Fitting a nanobody to a Leptolyngbya DUF5678 protein

How does a binder cover nonpolar side chains while accommodating the charges right beside them? That is the problem posed by this site on a DUF5678 domain-containing protein from unclassified Leptolyngbya, where a helix mixes hydrophobic and polar residues and leads into an acidic loop. The binder is a nanobody. Every structure and binding effect described here comes from prediction, and none from measurement.

Target sequence: MSVSQERLNYPSAEVLAYMEQQAEEFEKMRSQLVKTHLGQYVWFESGQVLDADKDFEALAIRVCQEDENRPLFIKKVLLQDPHLIVRTPFR

Starting nanobody: QVQLQESGGGLVQPGGSLRLSCAASGDDVKFYLVGWYRQSPGKQRELVATITSSGRIYHVYSVKGRFTISRENAKNAWYLQMNSLKPEDTGVYYCHALTEYLYLSWGQGTQVTVSS

A model of the two together, with the target as the first chain:
Amino acid sequence: MSVSQERLNYPSAEVLAYMEQQAEEFEKMRSQLVKTHLGQYVWFESGQVLDADKDFEALAIRVCQEDENRPLFIKKVLLQDPHLIVRTPFR
Amino acid sequence: QVQLQESGGGLVQPGGSLRLSCAASGDDVKFYLVGWYRQSPGKQRELVATITSSGRIYHVYSVKGRFTISRENAKNAWYLQMNSLKPEDTGVYYCHALTEYLYLSWGQGTQVTVSS
């Protein structure tokens, strides 16, 4: 058994469940969040905004300065999420 | 499933230099930022340097002017040039990346020892 097994480079089921829970809680609060953070990225956890910035990279650098080894939920606060257009090759 | 592998650690005298390398392999995943942490015995892990996808750079104050982070986008690789090394730079250095799926990936670590 090696230390490398404890450093898997892809999300575990626990991380994915965390992300889903945070996404659900974010949606419950979207109407409130748009009043204070419209157009900003928020580092969000369990109903709290831990940090925010209009500049995603500035936020990400600050978040990574925290000495925490845990999943991160960061999302841009918009009135509604952008519509993603999935294109397939044709012709 | 991204895998990160460090190389370039070793034993060096104070004032010396080392170049650490990190190579990413596995899934074709984009990274919002990449960088290096270190952990000395008995201390908390600290972020040493990071570079974002747009090329913005952060260094922890204690290494500013001595360490240089760089990124080779075509190879999914990044590097830490460490100059003017001091005994307090001794520790295990981990490369890490924040993926577009907002999770951190870590390497196995490479030992850097600065001792006379």

Numbering runs sequentially along each chain and follows no antibody scheme. At the start, binder L33 in CDR1 rests on the target helix at A60, I61 and C64. In CDR2, binder T52 and S54 hydrogen-bond to target E57, and binder R56 forms a salt bridge with target D55. CDR3 lies against target Y10, F56, C64 and I74. Each step mutates the baseline, meaning the best design so far, and only an improvement is carried forward.

Q: Step 1 makes L33->H in CDR1 and S105->N in CDR3. What happens?

A: Predicted binding is weaker, and the binder can no longer be placed reliably. Binder L33 covers target A60, I61 and C64 in the baseline, while binder S105 has no steady partner. A polar histidine probably suits that patch poorly, though the two mutations are not separated.

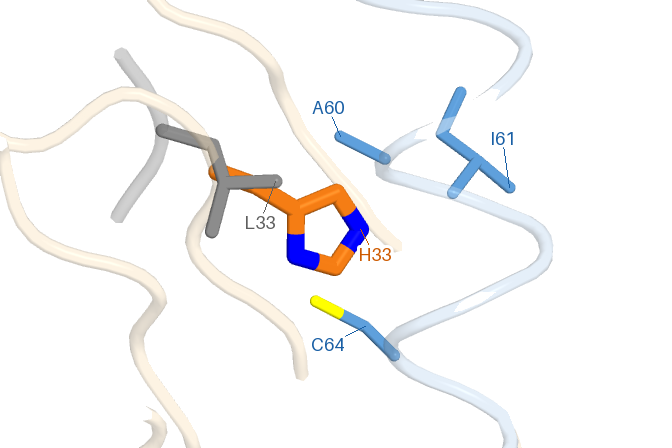
Close-up of L33->H, with the old side chain gray, the new one orange, and target A60, I61 and C64 blue. Dashes in these pictures mark polar contacts in a single prediction; only those that persist from model to model count as bonds in the text.

Q: What do S53->E and Y58->E, both in CDR2, do in step 2?

A: The modelled interface improves greatly, and both mutations join the baseline. Locally, little changes: binder position 53 still grazes target E57, and position 58 still lies against target I61. Elsewhere, binder Y32 gains packing and a hydrogen bond with target R91, and binder Y101 reaches target T88. Neither glutamate can be given the credit alone.

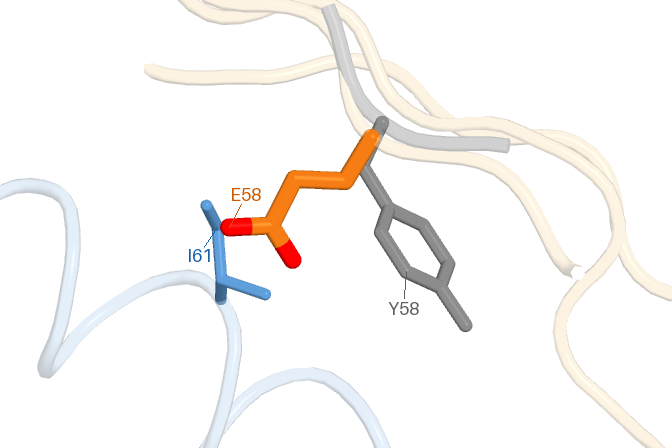
Y58->E beside target I61, with the old binder laid onto the new pose.

Q: Step 3 changes two CDR1 neighbours, Y32->Q and L33->T. How does the design fare?

A: Computed binding goes down sharply, and the pose shifts. Binder Q32 only brushes target Y41, where tyrosine holds target F56 and R91. Binder T33 leaves the leucine's patch to meet target F56 and hydrogen-bond to target E57. The new polar contact apparently cannot repay the lost packing.

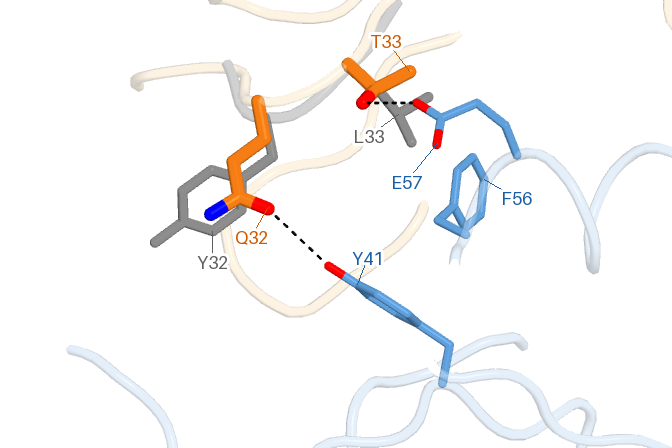
L33->T and Y32->Q with target Y41, F56 and E57, the old binder overlaid on the new pose.

Q: What follows from R56->H and E58->Y in CDR2 in step 4?

A: The pair is predicted to destabilize the complex severely. Binder H56 loses the salt bridge to target D55, as suits a shorter, mostly neutral side chain, and the restored Y58 makes no steady contact with target I61 or its neighbours. Either loss may contribute.

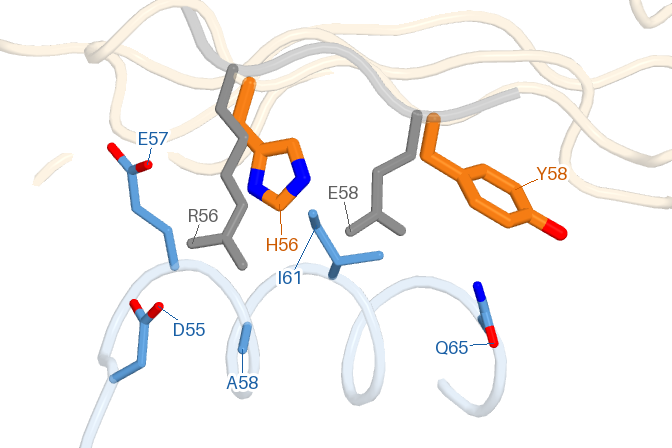
R56->H and E58->Y with target D55, E57, A58, I61 and Q65.

Q: Step 5 removes one hydroxyl from CDR3 with Y103->F. What is the effect?

A: This mutation is expected to hurt. The ring keeps target V15, R70 and P71 but loses N69. Binder Y32 also releases target R91, and binder W106 loses its hydrogen bond to the backbone of target E66. The hydroxyl may help seat CDR3 against this polar loop.

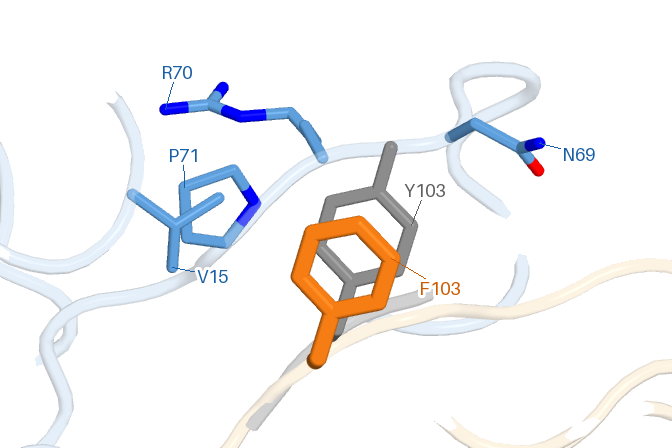
Y103->F among target V15, N69, R70 and P71.

Q: How does the baseline respond to D27->I and Y32->I in CDR1 in step 6?

A: Predicted binding is about the same, so the baseline stands. Binder position 27 still touches target N9, and I32 keeps target F56 while giving up R91. The link to target R91 thus looks dispensable, unless one mutation offsets the other.

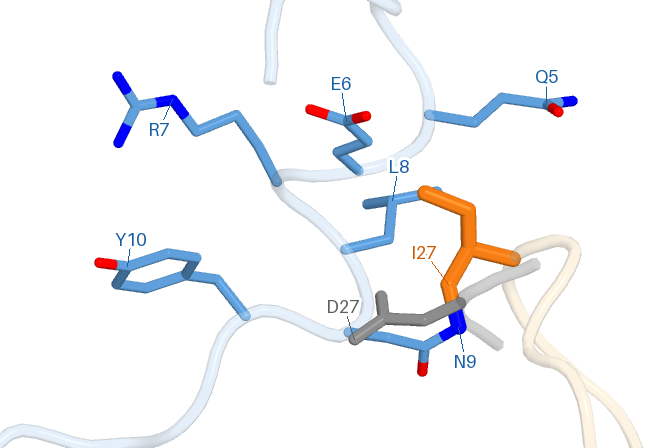
D27->I beside the target segment from Q5 to Y10.

Q: Step 7 brings S54->N and R56->K into CDR2. What comes of it?

A: The modelled interface deteriorates badly, and no dependable pose emerges. In the baseline, binder S54 hydrogen-bonds to target E57 through both backbone and side chain, and binder R56 pairs with target D55. The replacements preserve polarity and charge, which suggests that length and geometry matter at one or both positions.

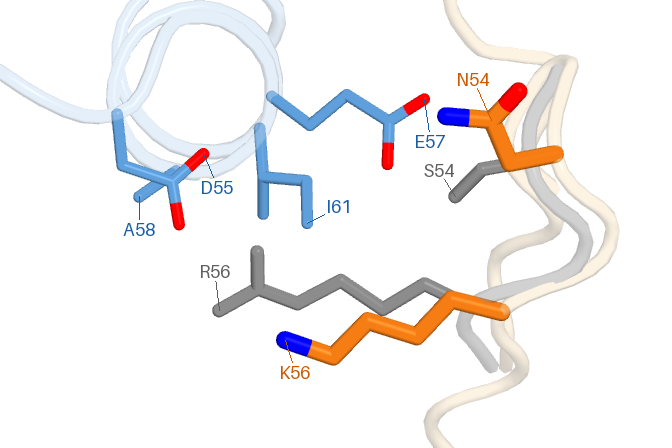
R56->K and S54->N laid onto the earlier pose, near target D55, E57, A58 and I61.

Q: What about step 8, with T52->V in CDR2 and L102->V in CDR3?

A: Predicted binding is much weaker, and the binder's placement becomes uncertain. Valine lacks the hydroxyl that binder T52 offers to target E57. It is also shorter than binder L102, which reaches target M19 and I74 while pairing its backbone with target L72. Either change could be responsible.

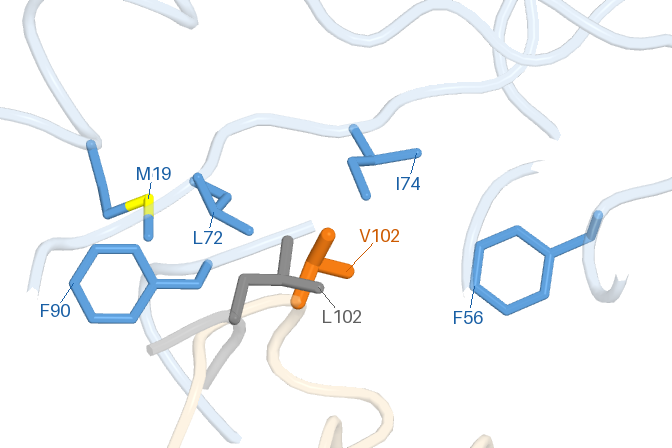
L102->V with target M19, F56, L72, I74 and F90.

Q: Step 9 alters CDR3 with E100->P and Y101->K. What is the result?

A: Computed binding drops steeply as the pose moves. Binder E100 only skims target T88 and R91, but binder Y101 lies against target N9, Y10 and T88 and hydrogen-bonds to the N9 backbone. Neither replacement finds a steady partner. Losing the ring and constraining the loop with proline are both plausible causes.

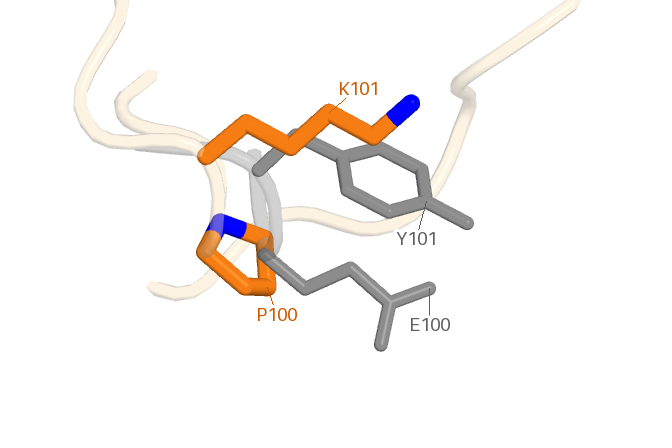
Y101->K and E100->P, with the old binder laid onto the new pose and no target residue near enough to draw.

Q: What does S54->P in CDR2 do by itself in step 10?

A: It is expected to hurt a great deal, and the complex has no trustworthy pose. Proline has neither a backbone NH nor a hydroxyl, so it cannot donate the hydrogen bonds that serine gives target E57. That loss is the likely cause, although proline may also bend the loop.

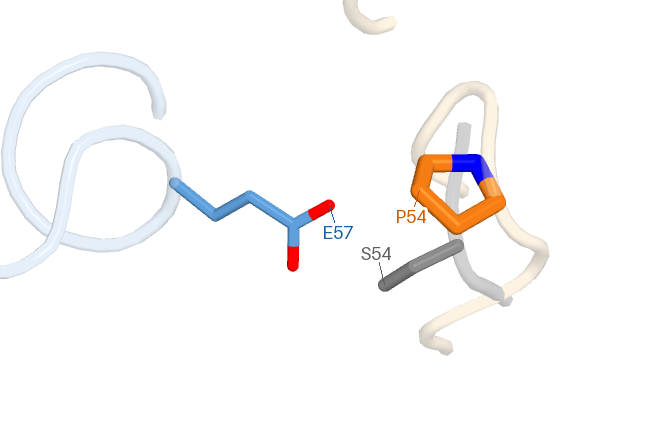
S54->P next to target E57.

Q: Step 11 tries L33->M in CDR1. How does methionine compare?

A: Predicted binding weakens. Methionine keeps target C64 but loses A60 and I61, and although binder L98 picks up target A60, other contacts with target Q65 and R91 disappear. Hydrophobicity alone seems insufficient here, and leucine's branched shape probably fits the helix better.

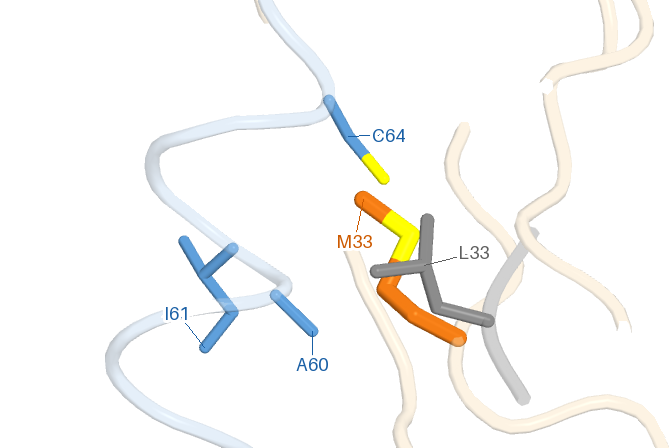
L33->M with target A60, I61 and C64.

Q: What happens when step 12 combines D28->Y in CDR1 with L104->W in CDR3?

A: Together they are predicted to destabilize the complex greatly. Binder W104 touches target C64 and L72, but lacks leucine's packing on target E66 and its backbone hydrogen bond with target R70. Binder position 28 loses a faint contact with target N9. The pose shifts, perhaps to make room for the bulky indole.

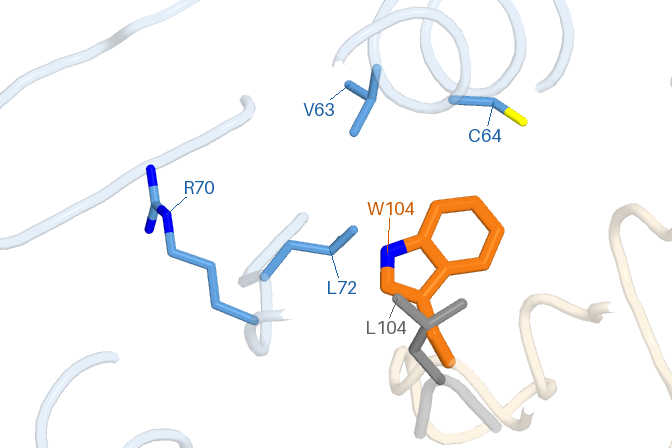
L104->W with target V63, C64, R70 and L72, the old binder overlaid on the new pose.

Q: Step 13 makes the single CDR3 mutation L102->H. What does it do?

A: Computed binding goes far down. Histidine keeps the backbone hydrogen bond with target L72 and the contact with I74, but loses target M19. Backbone pairing is apparently not enough without a nonpolar side chain that spans this hydrophobic spot.

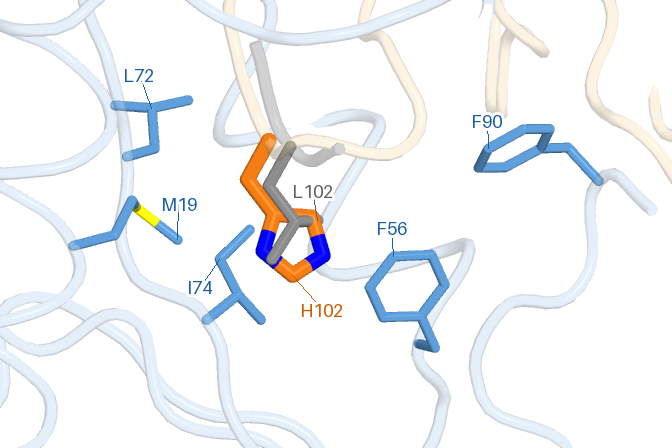
L102->H among target M19, F56, L72, I74 and F90.

Q: How does V34->Q in CDR1 play out in step 14?

A: Predicted binding is much stronger, and Q34 enters the baseline. Neither residue steadily touches the target, so the effect is presumably indirect. Binder V2 gains a backbone hydrogen bond with target L8 and binder T50 meets target I61, while contacts with target R91 and T88 vanish. These exchanges do not clearly explain so large a gain.

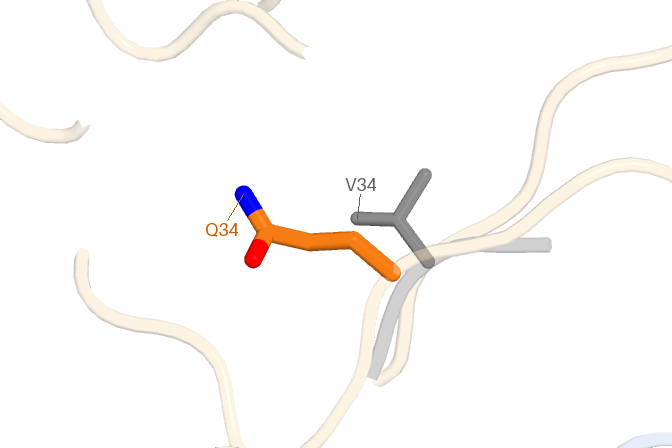
V34->Q, with no target residue close enough to draw.

Q: Step 15 pairs Q34->G in CDR1 with E58->D in CDR2. What follows?

A: The modelled interface deteriorates markedly. The shorter binder D58 hardly reaches target I61, binder T50 loses that same partner, and binder Y101 leaves target Y10. Position 34 still has no steady target contact, but glycine may loosen the binder's own structure. The two effects cannot be told apart.

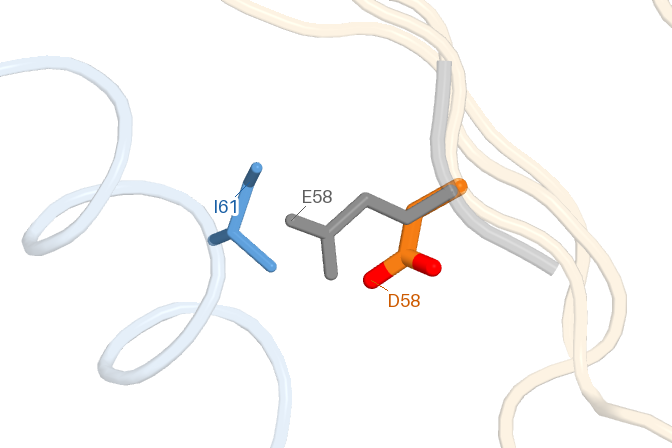
E58->D beside target I61.

Q: What do E53->V in CDR2 and L104->I in CDR3 bring in step 16?

A: Computed binding goes down. Valine removes the like-charge approach between binder E53 and target E57, which might seem favorable. Binder I104, meanwhile, keeps target C64, L72 and the backbone bond with R70, but loses target E66. That loss may outweigh any relief, or binder E53 may contribute in a way the contacts do not show.

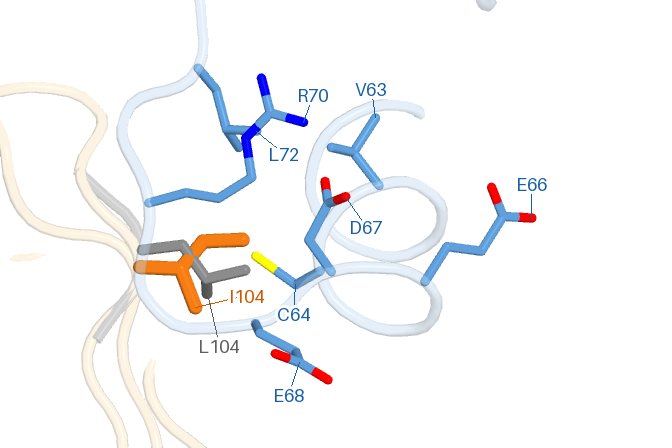
L104->I with target C64, E66, R70, L72 and their neighbours.

Q: Step 17 makes V29->I in CDR1 and T99->D in CDR3. How does it turn out?

A: The pair is predicted to stabilize the complex, and both mutations are kept. Binder I29 rests on target N9 just as valine does, position 99 has no steady target contact before or after, and binder V2 loses its backbone bond with target L8. The contacts leave this gain unexplained.

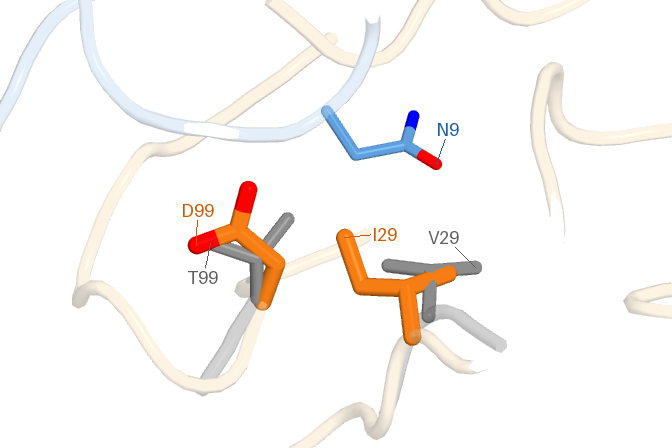
V29->I and T99->D, with target N9.

The best design overall carries V29->I, V34->Q, S53->E, Y58->E and T99->D, and its modelled interface is confident. Its predicted binding is much stronger than that of the starting nanobody.

Final nanobody: QVQLQESGGGLVQPGGSLRLSCAASGDDIKFYLQGWYRQSPGKQRELVATITESGRIEHVYSVKGRFTISRENAKNAWYLQMNSLKPEDTGVYYCHALDEYLYLSWGQGTQVTVSS

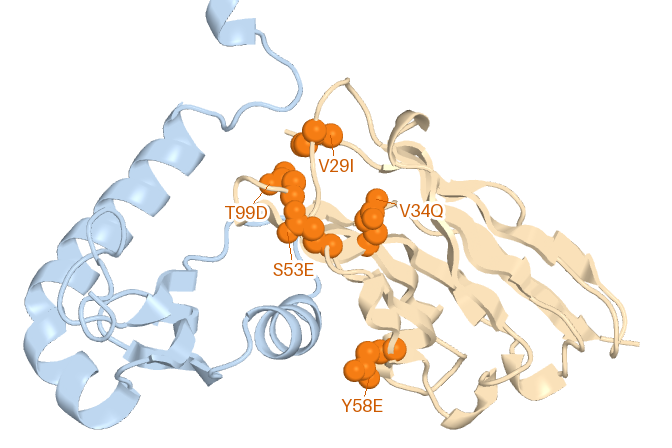
The whole final complex, with the target pale blue, the binder pale orange and the side chains that differ from the start as orange spheres.

For this target, the predictions favor a leucine-rich centre. Binder L33 covers target A60, I61 and C64, binder L102 spans target M19 and I74, and binder L104 lies on target C64, E66 and L72, with both CDR3 leucines also hydrogen-bonding backbone to backbone. At the acidic edge, they favor small hydroxyl side chains at binder positions 52 and 54 for target E57, and arginine at 56 for target D55. Tyrosines at binder positions 101 and 103 suit the surrounding loops. The evidence is most direct at binder positions 33, 54, 102 and 103, where single mutations isolate the effect.

The predictions also favor glutamine at binder position 34 despite its lack of direct contact, along with the binder pairs E53 with E58 and I29 with D99. They disfavor polar or reshaped replacements for the central leucines, proline at 54, and removal of the hydroxyl at 103. Keeping a side chain's chemical class is no guarantee at this site, where shape and reach appear to matter as well.